Student: Here is the target, a DUF6985 domain-containing protein from Ruminococcus: MENKIFRNGDIVTDSVLGDEIEIYVPHENVSGEYINKCVRHLIDMPEDTLSAICEAAKRYCLFFIELCRDAAGERFDPSDFPPVDKTTPAGEMFRYFNISTVEFEVPKNADIPALNLSGGCEWEPEHGIQICILGDKLVYLGGFEGNSPWDKYDPDDDWNFANV

And here is the starting design, an 82-residue minibinder: MDRDKEYLRRLAARIQFIKPLFGPNMSEDQRVEFSPLESFLITLTNMMEYGDYDDDDMKKQLKLLNKLVKKFIKKFLKERRR

Computed backbone of the complex, before any changes:
């Protein structure tokens, strides 16, 4: 465990966010030492970060259900969506999404682990879910848009559910 | 490399979702406003499938289109809630 070197195409199996998370490294300039630091952070993610992810996932789910209800009107079918409402405990959101990929790009600061996670979710199966974490901070959660943990995020972006 | 092209295809597929969801309930004015976004998506999709394109330029164009679609959705929802 401590001396394993993770590289492009390896599978992480010890994260609560997904059963089999594939490592994707698009550029060869990312050091193995940095990748291992990030994988350890993915496995040992702080509880407060996990809680923020669950709360943001719930906001994403509720937003998308309401968007579909407003768009479809009388054609809206609640059975197409997970049974999530305002009273649903945020921790139950793990039942409805699954991370399958983590991407590692060249870090702007190698002292800070950064995670670019993507996968599927039951409320948005075609667009899925993307989660960007910088250190312990959730900086983006929403549909897949090709974002990066190192990006600058607008605190007024209604489509970034990491915003409170 | 193949993953980079898959990323672009996933971003394009996200944008294609809009028409079946919103189309049945658009007003005529909303359809006129949406039509250029649909044409833009079709153009980019055809370029990805058959054309010669720069990956960075394509990514920028798809992100721009995504931003415009989000703006349209926000306006559409405001008008339905009146």
């Amino acid at each position: 465990m401590e001396n394993k070197i993770f590289r492009n195409g390896d599978i992480v199996t010890d994260s609560v966010l997904g059963d089999e998370i594939e490592i994707y490294v698009p550029h060869e300039n990312v050091s193995g030492e940095y990748i291992n630091k990030c994988v350890r952070h993915l496995i040992d993610m702080p509880e407060d970060t996990l809680s923020a992810i669950c709360e943001a996932a719930k906001r994403y789910c509720l937003f998308f259900i309401e968007l579909c209800r407003d768009a479809a009107g009388e054609r809206f079918d609640p059975s197409d969506f997970p049974p999530v409402d305002k009273t649903t405990p945020a921790g139950e959101m793990f039942r409805y999404f699954n991370i399958s990929t983590v991407e590692f790009e060249v870090p702007k600061n190698a002292d800070i682990p950064a995670l670019n996670l993507s996968g599927g979710c039951e409320w948005e199966p075609e667009h899925g879910i993307q989660i960007c974490i910088l250190g312990d901070k959730l900086v983006y959660l929403g549909g897949f848009e090709g974002n990066s943990p190192w990006d600058k995020y607008d605190p007024d972006d209604d489509w970034n559910f990491a915003n409170v | 490399m193949d993953r980079d092209k898959e990323y672009l295809r996933r971003l394009a597929a996200r944008i294609q979702f809009i028409k079946p969801l919103f189309g049945p309930n658009m007003s005529e004015d909303q359809r006129v406003e949406f039509s250029p976004l649909e044409s833009f998506l079709i153009t980019l999709t055809n370029m990805m499938e058959y054309g010669d394109y720069d990956d960075d330029d394509m990514k920028k164009q798809l992100k721009l289109l995504n931003k415009l679609v989000k703006k349209f959705i926000k306006k559409f929802l405001k008008e339905r809630r009146r």

Where do they meet?

Tutor: The binder's first and third helices lie across a hydrophobic patch formed by the target's Phe64, Leu67, Cys68 and Ala71. Nearby target loops offer His127, Phe144, Trp159 and the acidic Glu126 and Glu145. Every structure and outcome here is a computed prediction, and none comes from an experiment.

Student: What does the first trial, R3F/F17S/L77A, do?

Tutor: It is predicted to bind more weakly, so we keep the starting design. Binder Arg3 has no steady contact to lose, but Phe17 originally rests on target Phe64, and Leu77 on target Leu67 and Asp70. Shrinking both plausibly strips away hydrophobic contact, though the variant's placement is too uncertain to tell.

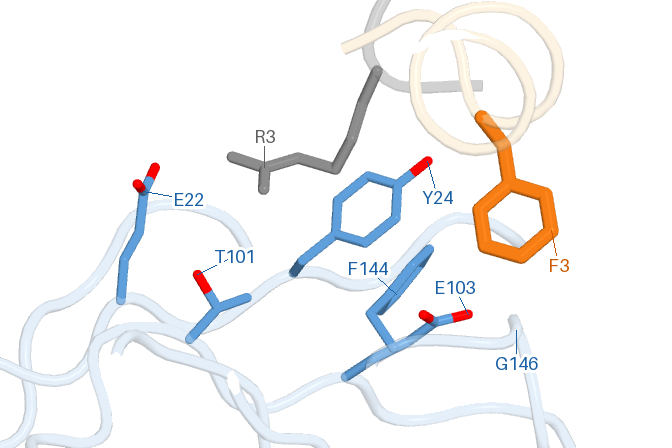
R3F near target Glu103 and Phe144, with the variant laid onto the earlier pose, the old side chain gray, the new one orange and target residues blue. Each close-up shows one of several predicted models, with close polar atoms joined by dashes; the description keeps to bonds found in a majority of the models.

Student: What about R10K?

Tutor: Predicted binding is about the same, and Arg10 stays. In the first helix, arginine lies against target Phe144. Lysine keeps that contact, adds His127 and hydrogen-bonds to the target's Glu126 backbone. Either long, positive side chain seems to serve.

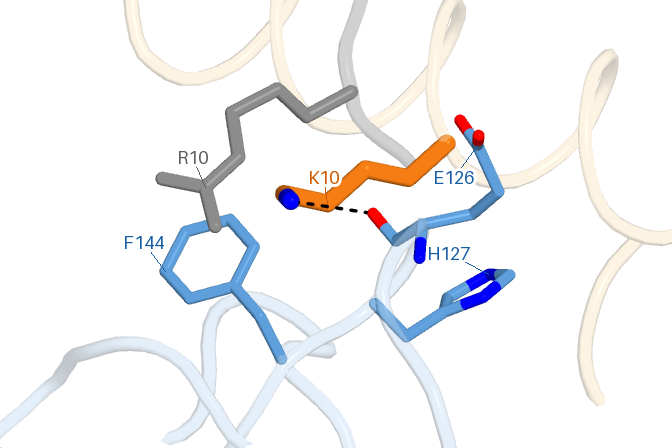
R10K beside target Glu126, His127 and Phe144, with the old binder laid onto the new pose.

Student: And R14F, one helical turn along?

Tutor: This design is predicted to bind far more tightly and becomes the best design so far. Binder Arg14 touches target His127 and forms a salt bridge with Glu145. Phenylalanine gives up the bridge but nestles among target Phe64, Glu124, Glu126 and His127. Burying a ring beside other rings is probably worth more than that charge pair, which has to compete with water.

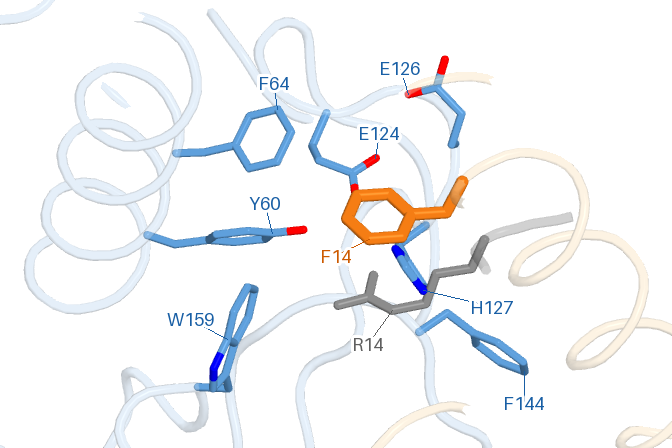
R14F among target Phe64, Glu124, Glu126 and His127.

Student: With Phe14 in place, how does L21I/P24K/I73V fare?

Tutor: It is predicted to bind much more weakly and is dropped. Unlike leucine, binder Ile21 misses target Cys68 and makes no backbone hydrogen bond to Arg75. In the binder's loop, Lys24 replaces proline and puts a positive charge beside that same arginine. Val73 keeps isoleucine's partners, target Leu67 and Trp159. Poorer packing or repulsion could each contribute.

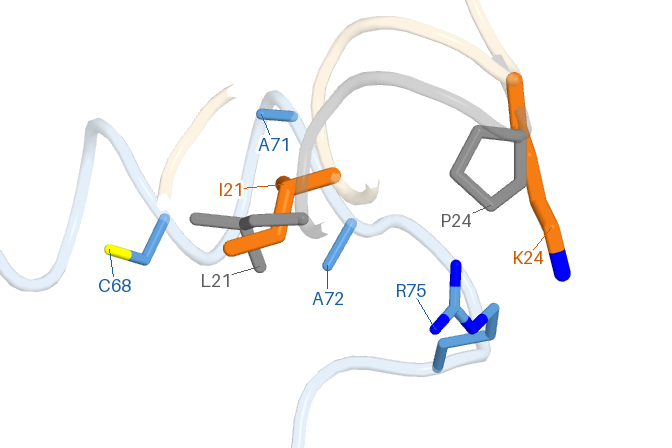
L21I and P24K near target Cys68, Ala71, Ala72 and Arg75.

Student: What happens with R80V?

Tutor: The prediction hardly moves, so Arg80 remains. Near the end of the third helix, arginine hydrogen-bonds to the backbone of target Asp70, whereas valine simply leans on that residue. Small gains and losses appear elsewhere. The hydrogen bond looks dispensable.

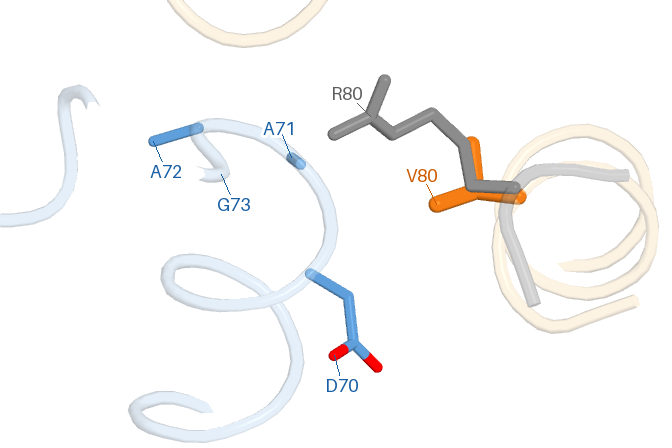
R80V near target Asp70 and Ala71.

Student: And F22Y?

Tutor: Much weaker binding is predicted, and Phe22 stays. This binder ring covers target Leu67 and Ala71, but tyrosine keeps only Ala71. Its neighbors suffer too: binder Leu21 leaves target Cys68, and Asn25 loses its hydrogen bond to the Ala71 backbone. The hydroxyl probably fits poorly against this nonpolar surface and shifts the whole segment.

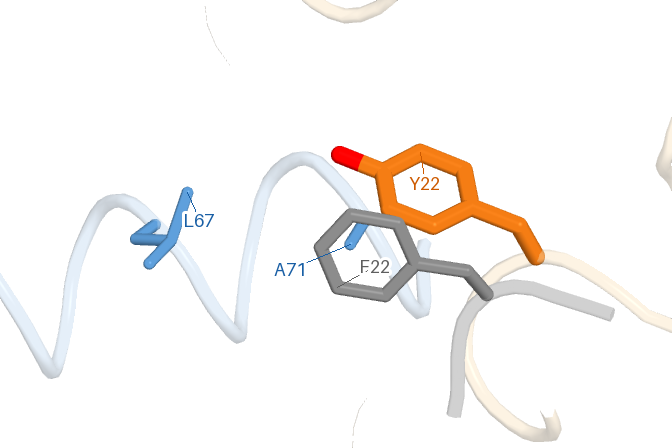
F22Y beside target Leu67 and Ala71.

Student: What comes of K70L?

Tutor: It too is predicted to bind far more weakly, and is discarded. Lys70, in the binder's third helix, lies against target Trp159 and forms a salt bridge with Glu145. Leucine has a carbon chain but no charge, which may explain the loss. The variant has no reliable modelled position, so its contacts are unknown.

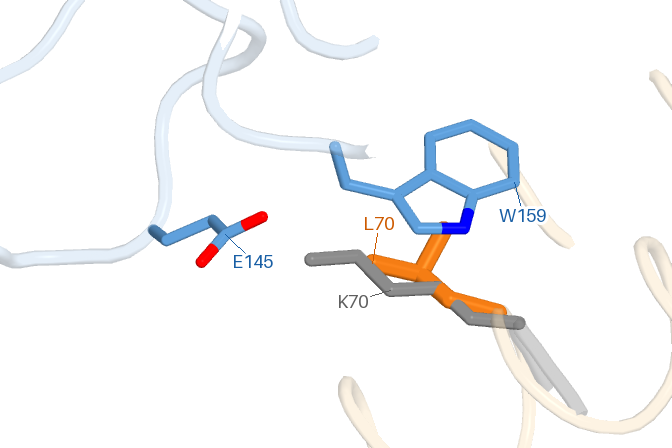
K70L near target Glu145 and Trp159.

Student: How about E6I/Y7F/K59H?

Tutor: This one is predicted to bind more tightly, and all three substitutions enter the best design so far. Binder Ile6 meets target Phe144 as glutamate does, but without the charge. Phe7 extends tyrosine's contact with target Glu145 to Phe144 and Gly146. His59, like lysine, only grazes Gly146. A more hydrophobic cover for Phe144 is a reasonable explanation, though no substitution is isolated.

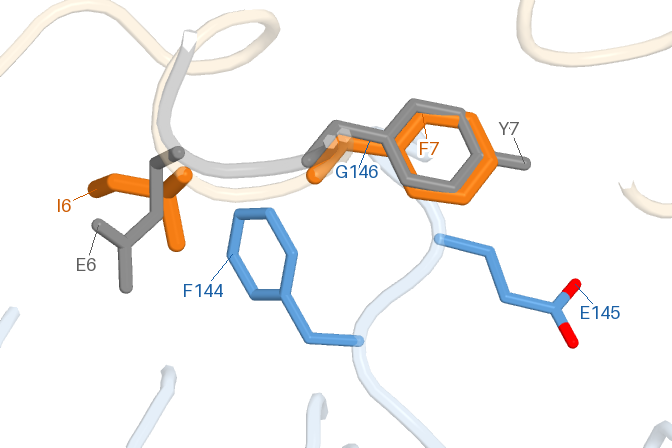
Y7F and E6I against target Phe144, Glu145 and Gly146.

Student: What does M1P/N25R/M47I give?

Tutor: A design predicted to bind more weakly, which we set aside. Binder Pro1 makes firmer contact with target Tyr24 than methionine does, and position 47, in the second helix, has no steady contact either way. In the loop, Arg25 gives up asparagine's hydrogen bond to the target's Ala71 backbone and only brushes the surface. That might be the cost.

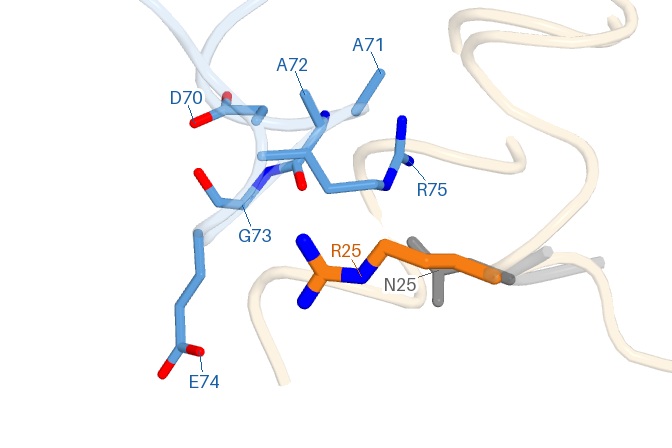
N25R near target Asp70, Ala71 and Arg75.

Student: And R10K/L11N/N25R?

Tutor: Again the design is predicted to bind more weakly and is left behind. Binder Lys10 lacks the hydrogen bonds Arg10 now makes to the backbone of target Glu126 and His127. Asn11, like leucine, scarcely reaches His127. This time Arg25 does bond to the target's Asp70 and Ala71 backbone, so a missing bond there cannot explain both results. Its charge near target Arg75 remains a suspect.

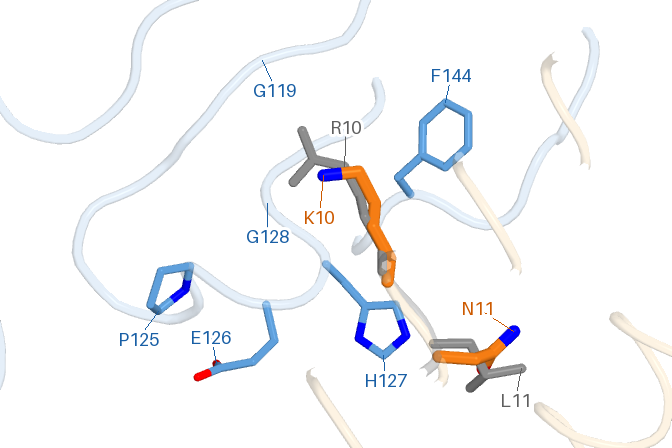
R10K and L11N near target Glu126, His127 and Phe144.

Student: Where does R3H/P24E/N66S land?

Tutor: It is predicted to bind far more weakly, so nothing carries forward. By now binder Arg3 forms salt bridges with target Glu103 and Glu105 and lies over Phe144 and Gly146. Histidine reaches only Glu103, and binder Phe7 slips off Phe144 and Gly146. Ser66 keeps asparagine's hydrogen bond to target Glu145, while Glu24 pairs with target Arg75. That new bridge evidently cannot rescue the combination.

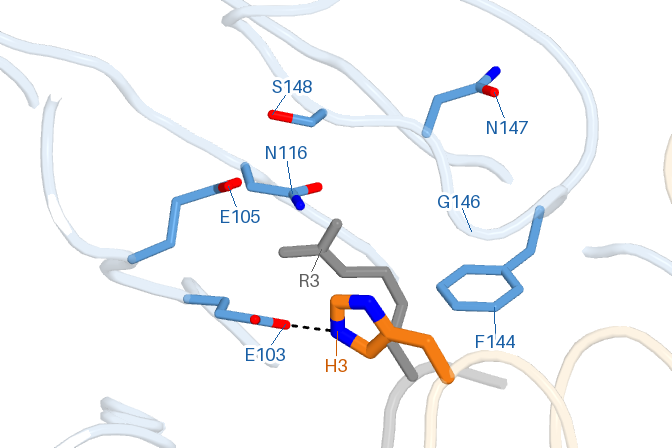
R3H near target Glu103, Glu105, Phe144 and Gly146.

Student: What about R10K/P20G/M47I?

Tutor: Tighter binding is predicted, making this the best design so far. Binder Lys10 stays against target His127 and Phe144 without arginine's backbone hydrogen bonds. Gly20, like proline, is barely within reach of target Arg75, and Ile47 has no steady partner. Binder Arg80 gains contact with target Ala71, but the contacts hardly explain the improvement. Removing proline might relax the first helix, although P20G is never tried alone.

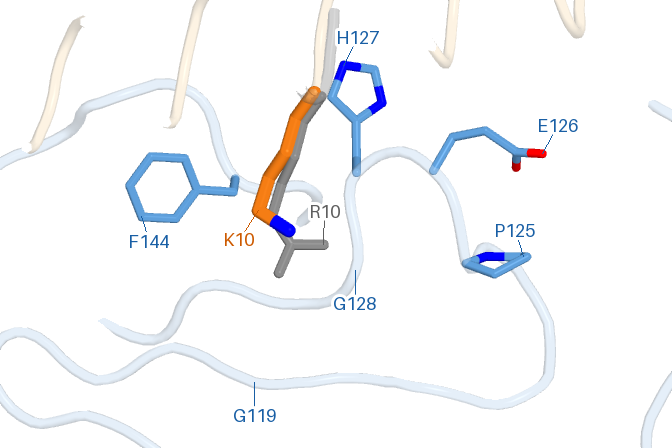
R10K beside target Glu126, His127 and Phe144.

Student: How does D2W/A13Q/N66R compare?

Tutor: It is predicted to bind much more weakly and is not kept. Binder Trp2 gains a hydrogen bond to target Tyr24, and Arg66 turns asparagine's hydrogen bond with target Glu145 into a salt bridge. However, Gln13 loses alanine's close fit against target Glu126, and binder Phe14 moves from Glu124 and Glu126 toward Trp159. The larger side chains may unseat that ring.

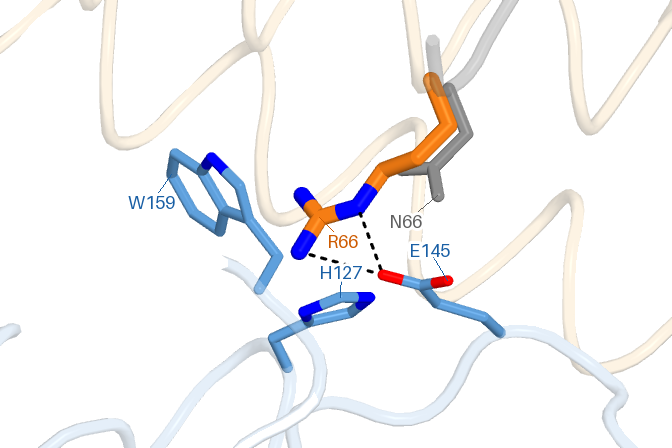
N66R near target His127, Glu145 and Trp159.

Student: And F7M/F17A/N25Q?

Tutor: Predicted binding is far weaker, so we drop these too. Binder Met7 keeps target Glu145 but loses Phe144 and Gly146. Ala17 cannot reach target Phe64 or Cys68, and Gln25 lacks the hydrogen bond asparagine now makes to target Arg75. Binder Phe14 also loses most of its partners, suggesting that the first helix's rings support one another.

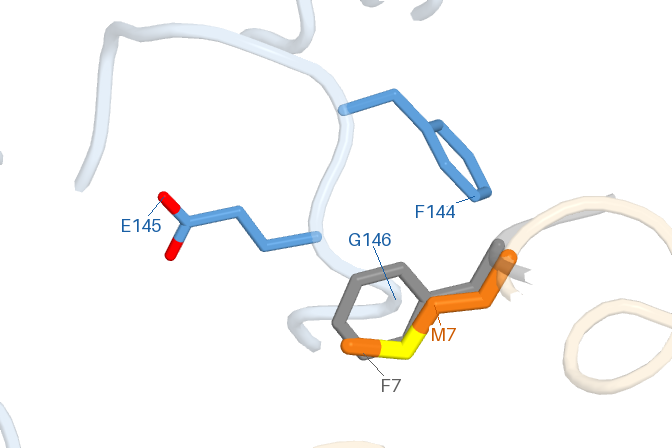
F7M beside target Phe144, Glu145 and Gly146.

Student: What does K63L do?

Tutor: The design is predicted to bind more weakly, and Lys63 stays. From the third helix, lysine hydrogen-bonds to target Asn147 and the Glu145 backbone. Leucine cannot donate those bonds and finds no steady partner. Binder Phe7 also leaves target Phe144, so lysine may help hold this loop against the binder.

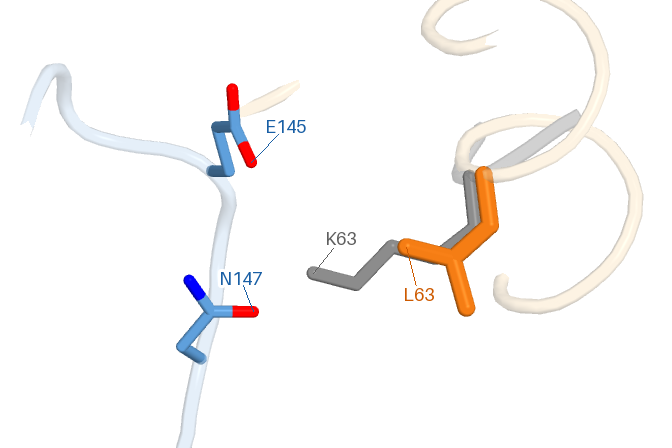
K63L near target Glu145 and Asn147.

Student: And I73L?

Tutor: It is predicted to bind far more weakly, so isoleucine remains. Binder Ile73 spans target Leu67 and Trp159, while leucine touches only Trp159. The two side chains have the same atoms but branch differently, which suggests that shape matters greatly here.

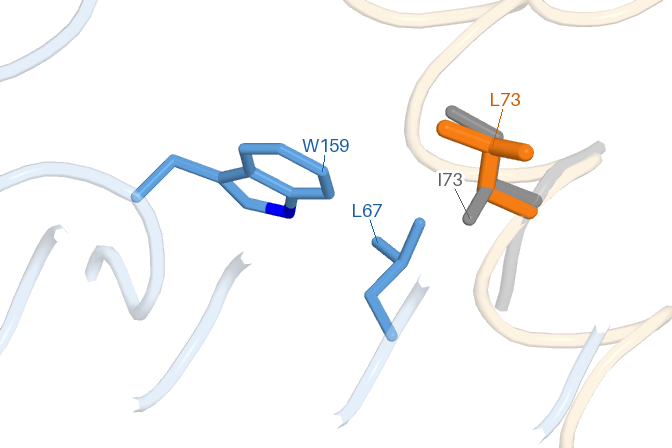
I73L beside target Leu67 and Trp159.

Student: What about A13G/I73W/R80F?

Tutor: Much weaker binding is predicted, and the substitutions are discarded. Binder Gly13 loses alanine's snug contact with target Glu126. Trp73 keeps isoleucine's partners and adds target Phe64, while Phe80 trades arginine's hold on Asp70 and Ala71 for Leu67. Meanwhile binder Phe22 leaves Leu67, and Phe7 and Phe14 also lose contact. The new rings may crowd out established ones.

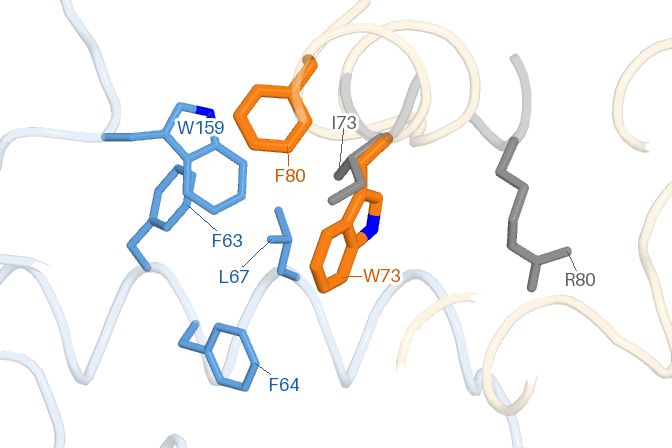
R80F and I73W near target Phe64, Leu67 and Trp159, with the old binder laid onto the new pose.

Student: Which design is best overall?

Tutor: The one combining R14F, E6I/Y7F/K59H and R10K/P20G/M47I. It has a confidently modelled interface and is predicted to bind far more tightly than the start.

Its sequence is: MDRDKIFLRKLAAFIQFIKGLFGPNMSEDQRVEFSPLESFLITLTNIMEYGDYDDDDMHKQLKLLNKLVKKFIKKFLKERRR

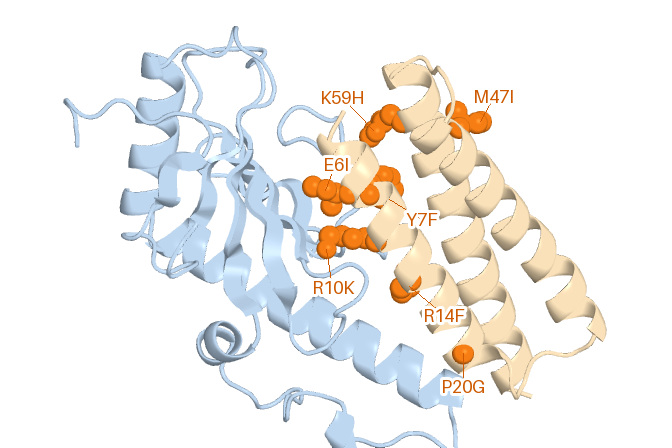
The final complex, with the target pale blue, the binder pale orange and side chains that differ from the start as orange spheres.

Student: So what does this target want from a binder?

Tutor: The predictions favor a closely fitted hydrophobic center. Single substitutions make the clearest case: binder Phe14 against target Phe64 and His127, Phe22 on Leu67 and Ala71, and Ile73 between Leu67 and Trp159. Combined substitutions also support binder Phe17 and Leu21 on the helical patch, Ile6 and Phe7 over target Phe144, and a small Ala13 beside Glu126.

Around that center, they favor binder Lys63 and Lys70 facing the target's Glu145 loop, and probably Arg3 reaching Glu103 and Glu105. Binder position 10 accepts lysine or arginine, and position 80 tolerates valine.

They argue against a hydroxyl at binder position 22, reshaping Ile73 or replacing Lys63 or Lys70 with leucine. Less certainly, they discourage shrinking Phe17, or putting charge at 24 or arginine at 25. An extra salt bridge or a bigger ring is not expected to help when it unsettles the packing already there.